The starting design was a 79-residue minibinder that laid its first two helices against a viral fusion protein.

Target sequence: MRWLESELEHEKQKVRDVNELRERQRDRMKFLRKSLKEAQDELMLVSDLIHVKFTAVLPDGTHSKTLFKLGLGPCGLHVKSLRWTELEDRYLIDQLCTNGERKQFVYYKSEVVGRIEFRHGKSE

Starting binder: SERLADELFEEFKELLGDPDLSPRVKYYIALQMLSAELALLRFERRVPPPSPGEVERFRALMERRAAEIREEAARIAAQ

This is the structural model for those sequences.
Amino acid sequence: MRWLESELEHEKQKVRDVNELRERQRDRMKFLRKSLKEAQDELMLVSDLIHVKFTAVLPDGTHSKTLFKLGLGPCGLHVKSLRWTELEDRYLIDQLCTNGERKQFVYYKSEVVGRIEFRHGKSE
Amino acid sequence: SERLADELFEEFKELLGDPDLSPRVKYYIALQMLSAELALLRFERRVPPPSPGEVERFRALMERRAAEIREEAARIAAQ
């Protein structure tokens, strides 16, 4: 009887420990996502990128002309800001829409062929 | 393992809260720390659970990753 009660309490403590770990992980992720959003918003605010065009190689080996631009997109979304970020092995494209929705697209450098065309505009 | 993750997080949390640090540096740090947290989550929830030897190797990997983040953040800040 006492042995079973001791084992039950030991198992309850294991569950509490796992729950505490997961809460810490969740809190760290929430903070990092907030920090990323805030930095991204500041960068998007000053971005002068109008469009970027390039050719991407799809998984089936075919080439696709890829365009990210300001303005009304295919699904009725209006893109008000674009940002291009080059990392060591990939490009990131950040979009901010007028409805507040944000999207990020990732292209590995190995997927991009030929020239990358940029257009910038100066806003006042 | 968990203690190391908390120590690395607290270091970068201070940088991310610094109002004088450029948003380019904060964007990079936050992006890389999110990737590291996802890798940690997958590692800790792995089935079967990682062995003590695997935990030690993962700790070393995370320390190397933190050093890389520090170096690149410094390089971005110098621009």

Binder helix 1 met the target's helical stretch from L21 to S35, with acidic side chains near its arginines and F9 and L16 against its F31. Helix 2 ran along target Q25 to L43, with binder Y27 reaching over to the neighbouring strands. All structures here were computed, and every effect on binding was judged from a modelled interface rather than measured. Each mutant was built on the best design so far, the working design, and compared with it.

## Mutant 1: P23V, K26M, L34W

Binder P23 rested on target E42 and L43, K26 grazed A39, and L34 sat among target M29, L32, R33 and L36. Predicted binding after these substitutions was sharply reduced, and no reliable complex emerged. Tryptophan may have been too bulky for the leucine's site, though the other changes could have contributed.

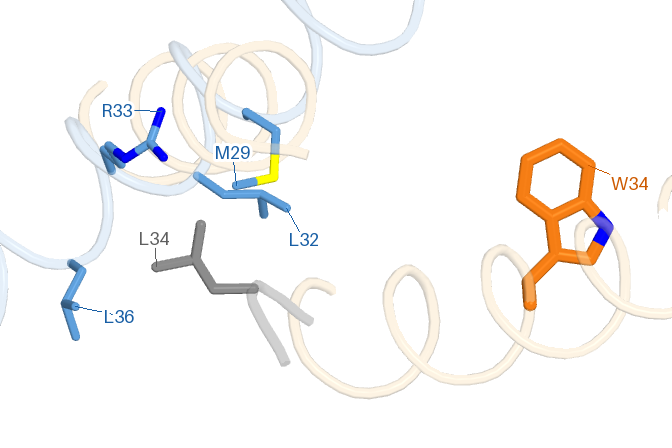
L34W overlaid on the earlier pose near target M29, L32, R33 and L36, with the old side chain gray, the new one orange and target residues blue. Throughout, dashed lines are the polar contacts of just the one model drawn; the discussion ignores those that don't recur across predictions.

## Mutant 2: Y27W, L31I

Binder Y27 lay against target L36, Q40, L43 and L92 and hydrogen-bonded to D94 and Q104, while L31 touched target L36. This mutant underperformed the working design in predicted binding. I31 kept its contact, but W27 traded target L92 for T85 and L87 and lost the hydrogen bonds. Losing the tyrosine hydroxyl was the likelier cost.

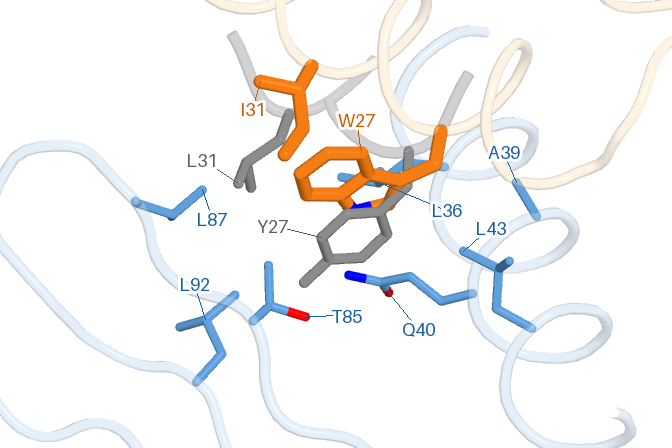
Y27W and L31I with target L36, Q40, L43, T85, L87 and L92.

## Mutant 3: D6Q, L34M

Binder D6 formed salt bridges with target R24 and R28, and L34 occupied the patch around target L32. Computed affinity came out about even, and the starting design stayed in place. M34 kept all the leucine's partners, as a flexible hydrophobic residue of similar size might. Q6 hydrogen-bonded to target R28, and binder E2 gained a hydrogen bond to target Q25, perhaps offsetting the lost salt bridges.

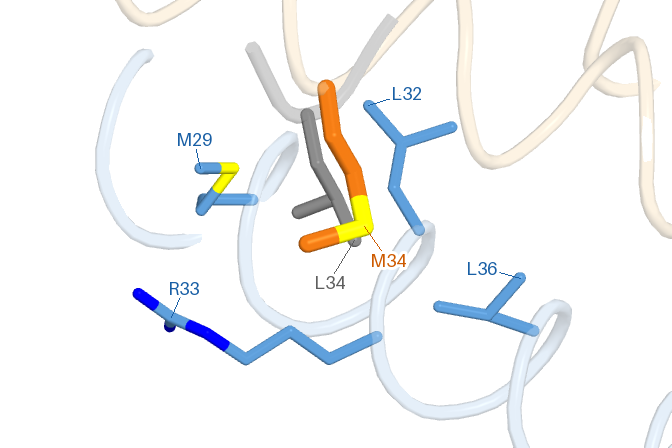
L34M with target M29, L32, R33 and L36.

## Mutant 4: A30T, E37Y, R45L

Binder A30 nestled against target S35 and L36, E37 lay along R28 and M29 with a salt bridge to the arginine, and R45 sat near the like-charged target R22. The substitutions severely compromised predicted affinity, leaving the binder's position uncertain. Losing the salt bridge or crowding the alanine's site could each have been responsible.

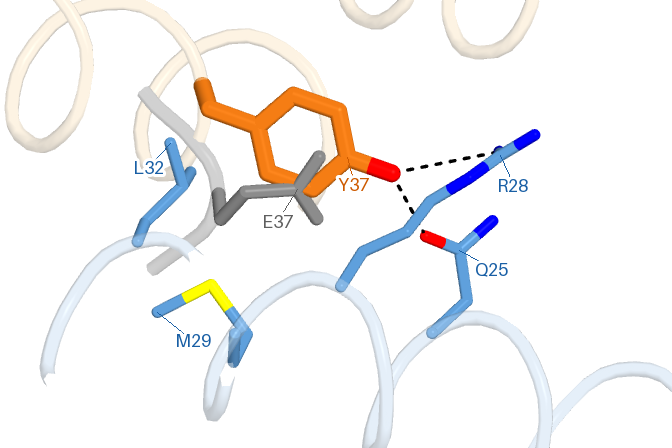
E37Y with target Q25, R28, M29 and L32.

## Mutant 5: E2A, P23N

Binder E2 touched target L21 and paired with target R24, while P23 met E42 and L43 at the far end of the site. The modelled complex seemed more tightly bound, and this became the working design. A2 only brushed target L21, but N23 added A39 to the proline's partners. Asparagine may have seated the start of helix 2 better, although neither substitution was tested alone.

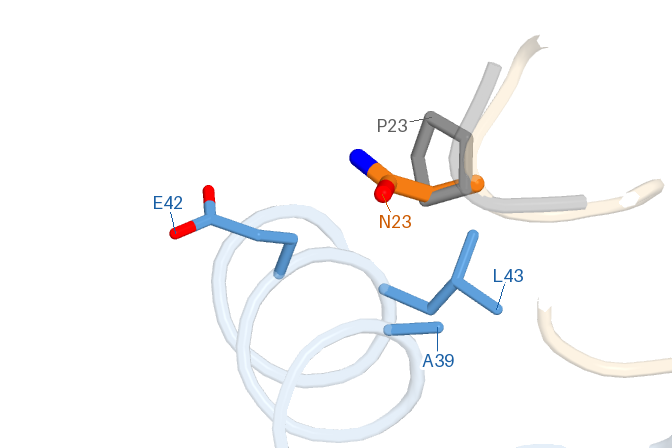
P23N with target A39, E42 and L43.

## Mutant 6: Q32P, E37L

Binder Q32 skimmed target L87 and R90. E37, besides its contacts with target R28 and M29, now hydrogen-bonded to Q25. Predicted affinity went down steeply, with no dependable binding mode. Leucine could not supply the glutamate's charge, and a mid-helix proline probably distorted the main binding helix.

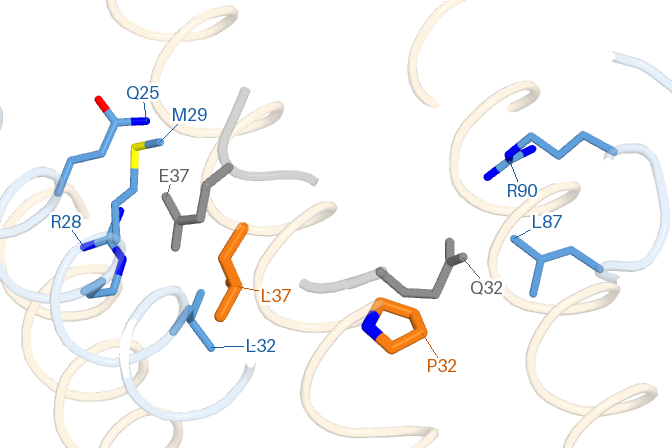
E37L and Q32P overlaid on the earlier pose, with target Q25, R28, M29, L32, L87 and R90.

## Mutant 7: D6Y, A30S

Binder D6 bridged to target R24 and R28, and A30 fitted against S35 and L36. Computed binding was much weaker. Y6 lay against target R28 without salt bridges, and S30 kept only L36. Binder L16 also lost target S35, and Y28 lost L87. Since mutant 3 had tolerated losing the aspartate, tyrosine's bulk or a polar serine in a snug site seemed likelier causes than charge alone.

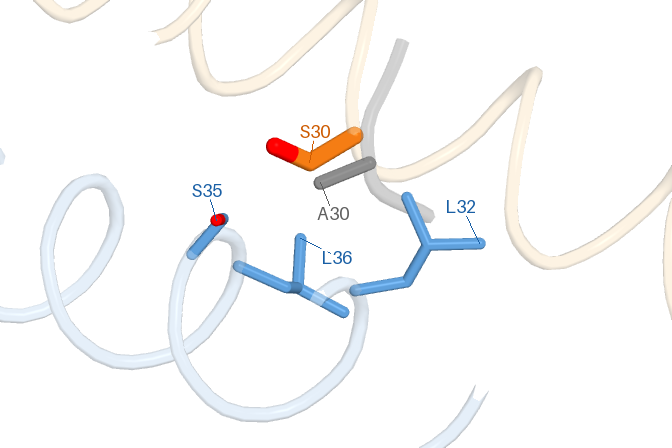
A30S with target L32, S35 and L36.

## Mutant 8: N23E, L34M, L41Q

Binder N23 touched target A39, E42 and L43, L34 filled its hydrophobic patch, and L41 leaned on target Q25. The mutant fell far short of the working design in predicted binding and could not be placed convincingly. L34M had been tolerated earlier, so suspicion fell on a glutamate repelling target E42, or on the loss of L41.

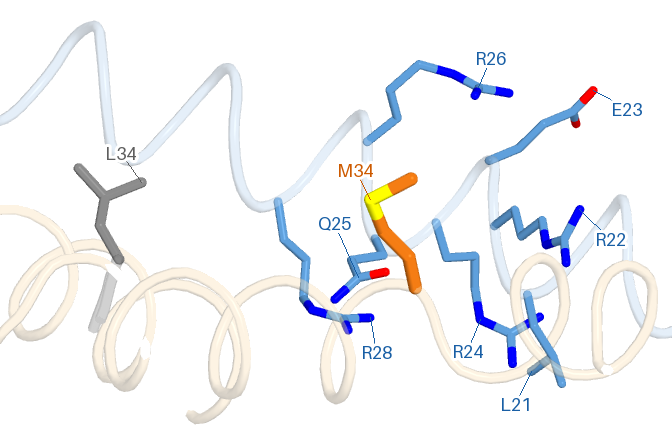
L34M overlaid on the earlier pose, with target L21, R22, E23, R24, Q25, R26 and R28.

## Mutant 9: F9Y, N23Q, R45W

Binder F9 sat against target R28, F31 and L32, N23 against A39, E42 and L43, and R45 near R22. Expected affinity came out behind. Y9 lost target F31 and Q23 lost A39, while W45 gained V18, L21, R22 and a hydrogen bond to Q25. The gains at the edge apparently did not make up for a poorer fit at positions 9 and 23.

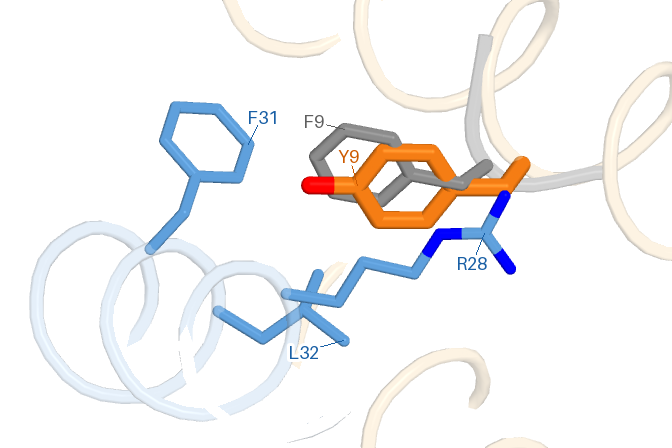
F9Y with target R28, F31 and L32.

## Mutant 10: L31K, M33I, L34D

Binder L31 touched target L36 and L92, M33 touched L32, and L34 lay between M29 and L36. These substitutions cut predicted affinity drastically, and the model found no trustworthy arrangement. Placing charged side chains against a largely hydrophobic surface probably carried a heavy desolvation cost.

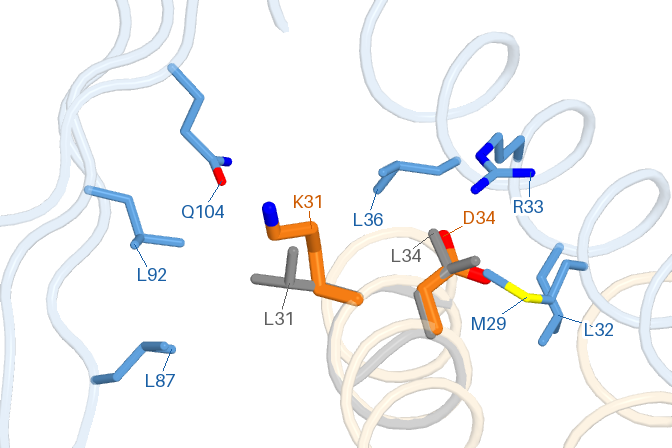
L34D and L31K overlaid on the earlier pose, with target M29, L32, R33, L36, L87, L92 and Q104.

## Mutant 11: A5S, L38N, L40G

Binder A5 lightly touched target R28, L38 rested on M29, and L40 brushed Q25 and R28. The modelled complex seemed more loosely bound. S5 changed little, N38 only grazed target M29, and G40 made no lasting contact. Binder L4 gained a backbone hydrogen bond to target R28, but E37 stopped lying against that arginine and L16 lost target S35. Thinner hydrophobic cover and a helix-loosening glycine were plausible causes.

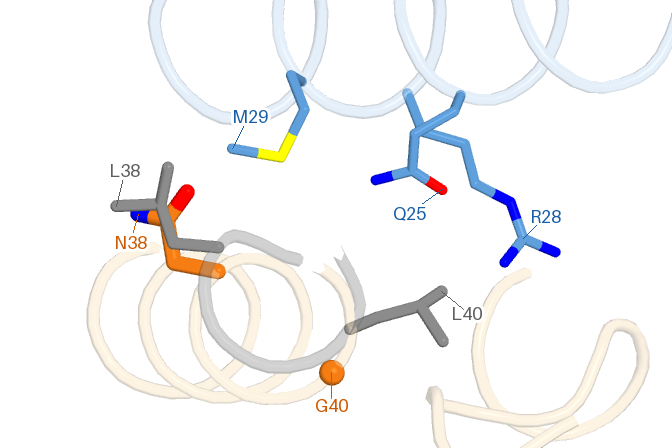
L38N and L40G with target Q25, R28 and M29.

## Mutant 12: E37Q, L40Q, R45D

Binder E37 engaged target Q25, R28 and M29, L40 skimmed Q25 and R28, and R45 faced R22. Predicted affinity dropped a long way. D45 gained a salt bridge to target R22 and Q40 still grazed Q25, but Q37 lost its polar interactions, touching only M29 and L32. Binder Y27 also lost its hydrogen bond to target D94, and L16 lost S35. With even glutamine faring badly, the charge at 37 looked important, though it was never changed alone.

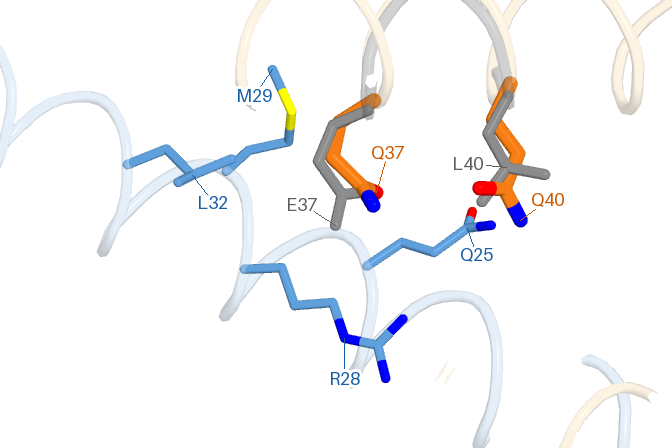
E37Q and L40Q with target Q25, R28, M29 and L32.

## Mutant 13: F9W, Y27W

Binder F9 lay against target R28, F31 and L32, while Y27 spanned the target's helix and strands, hydrogen-bonding to D94 and Q104. Computed binding was greatly reduced, and the docking became unreliable. Mutant 2 had stayed docked with W27, so enlarging both aromatics together may have been more than the interface could absorb.

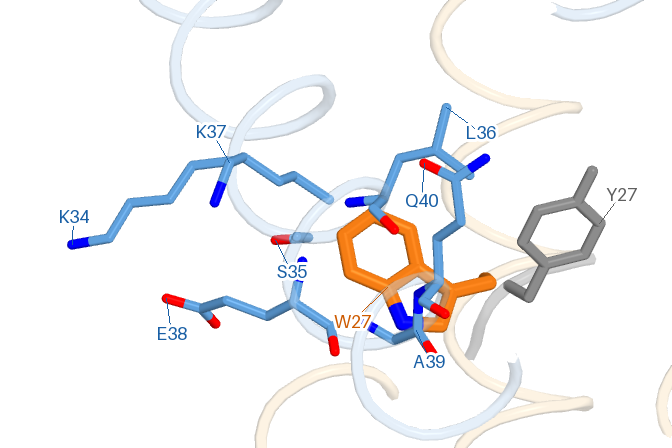
Y27W overlaid on the earlier pose, with target K34, S35, L36, K37, E38, A39 and Q40.

## Mutant 14: K26L, L38V

Binder K26 made glancing contact with target A39, and L38 covered M29. In predicted binding the mutant trailed the working design badly, with no well-defined complex. Valine is shorter and less helix-friendly than leucine, but these modest contacts did not explain so large a loss.

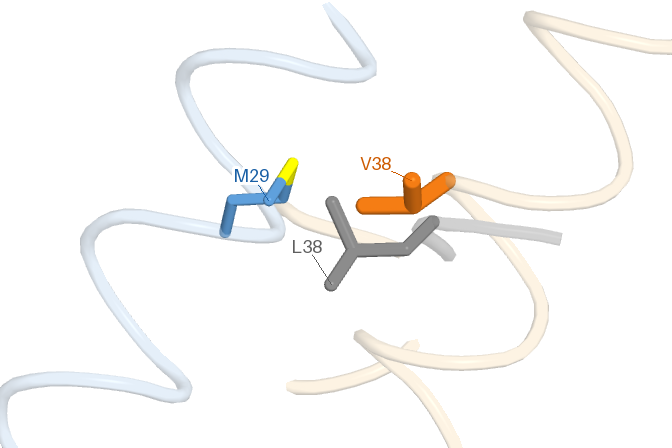
L38V overlaid on the earlier pose, with target M29.

## Mutant 15: R24Y, Y28V, M33V

Binder R24 brushed target L43 and R83, Y28 rested on L87, and M33 on L32. Expected affinity came out far behind, and the binder had no credible placement. The valines may have fallen short of the target's leucines while also weakening helix 2.

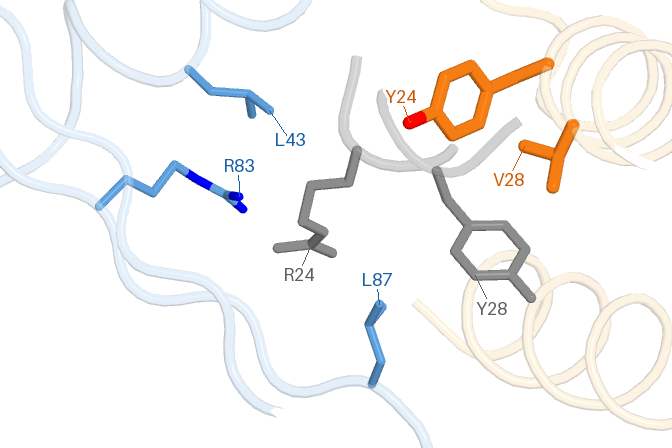
R24Y and Y28V overlaid on the earlier pose, with target L43, R83 and L87.

## Mutant 16: A2Y, K13S, L31Y

Binder A2 just reached target L21, K13 lay on F31, and L31 touched L36 and L92. Together the substitutions boosted predicted affinity, and this became the working design. Y2 settled against target L21, S13 kept F31, and Y31 exchanged L36 for L87 while keeping L92. Binder Y27 also drew against target D94. The new rings probably covered exposed leucines better, though the credit could not be divided.

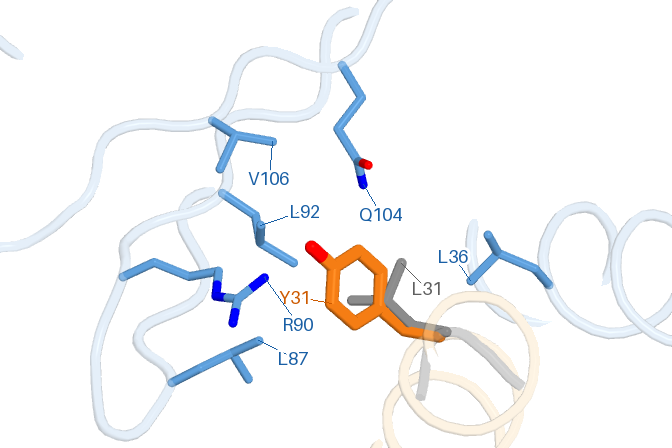
L31Y with target L36, L87, R90, L92, Q104 and V106.

## Mutant 17: Q32H, L34P, E44L

Binder Q32 grazed target L87, L34 now touched L32 and R33, and E44 hydrogen-bonded to Q25. The modelled complex seemed far more loosely bound, and its geometry was uncertain. Proline likely disrupted helix 2 at the centre of the interface, and leucine could not replace the glutamate's hydrogen bond.

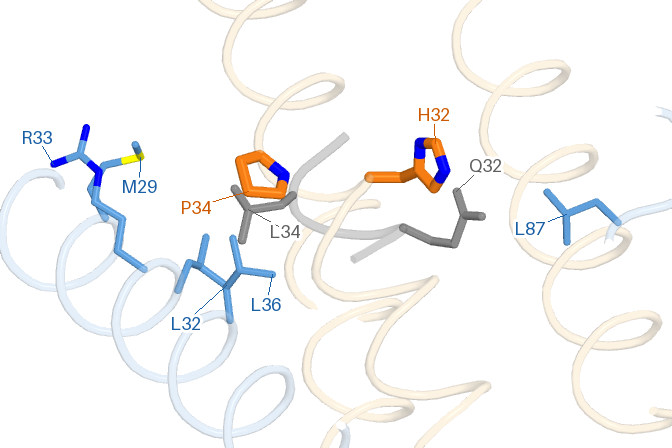
L34P and Q32H overlaid on the earlier pose, with target M29, L32, R33, L36 and L87.

## What the target wants

The best design was mutant 16, carrying E2Y, K13S, P23N and L31Y relative to the start. It was predicted to bind far better than the starting design, with a confidently modelled interface.

Final binder: SYRLADELFEEFSELLGDPDLSNRVKYYIAYQMLSAELALLRFERRVPPPSPGEVERFRALMERRAAEIREEAARIAAQ

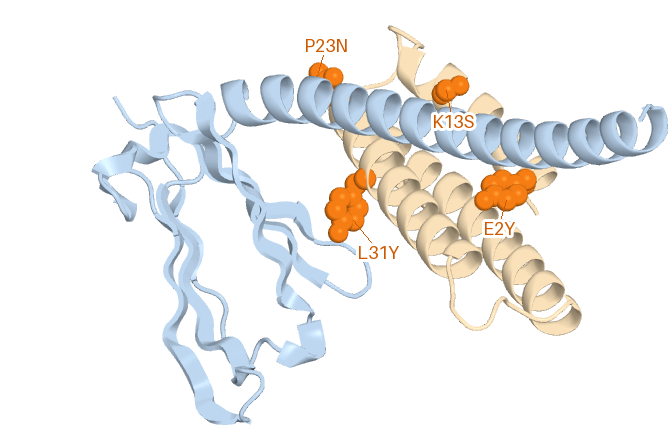
The final complex, with the target pale blue, the binder pale orange and side chains that differ from the start as orange spheres.

Most substitutions came in groups, so these preferences are inferences. The predictions favored a hydrophobic centre against target M29, F31, L32 and L36: phenylalanine at binder position 9, alanine at 30, methionine at 33, leucine or methionine at 34, and leucine at 16 and 38. Toward the target's strands they favored tyrosine at 27, whose hydroxyl could reach D94 and Q104, and tyrosines at 28 and 31 over L87.

Around that centre, they favored glutamate at binder position 37 to pair with target R28, asparagine at 23 beside target A39, E42 and L43, and tyrosine at 2 over target L21. Position 6 accepted aspartate or glutamine. They went against designs with proline inside helix 2, charges at 31 and 34, tryptophan at 9, 27 or 34, or a neutral residue at 37, and gaining contacts at position 45 did not make up for losses nearer the centre.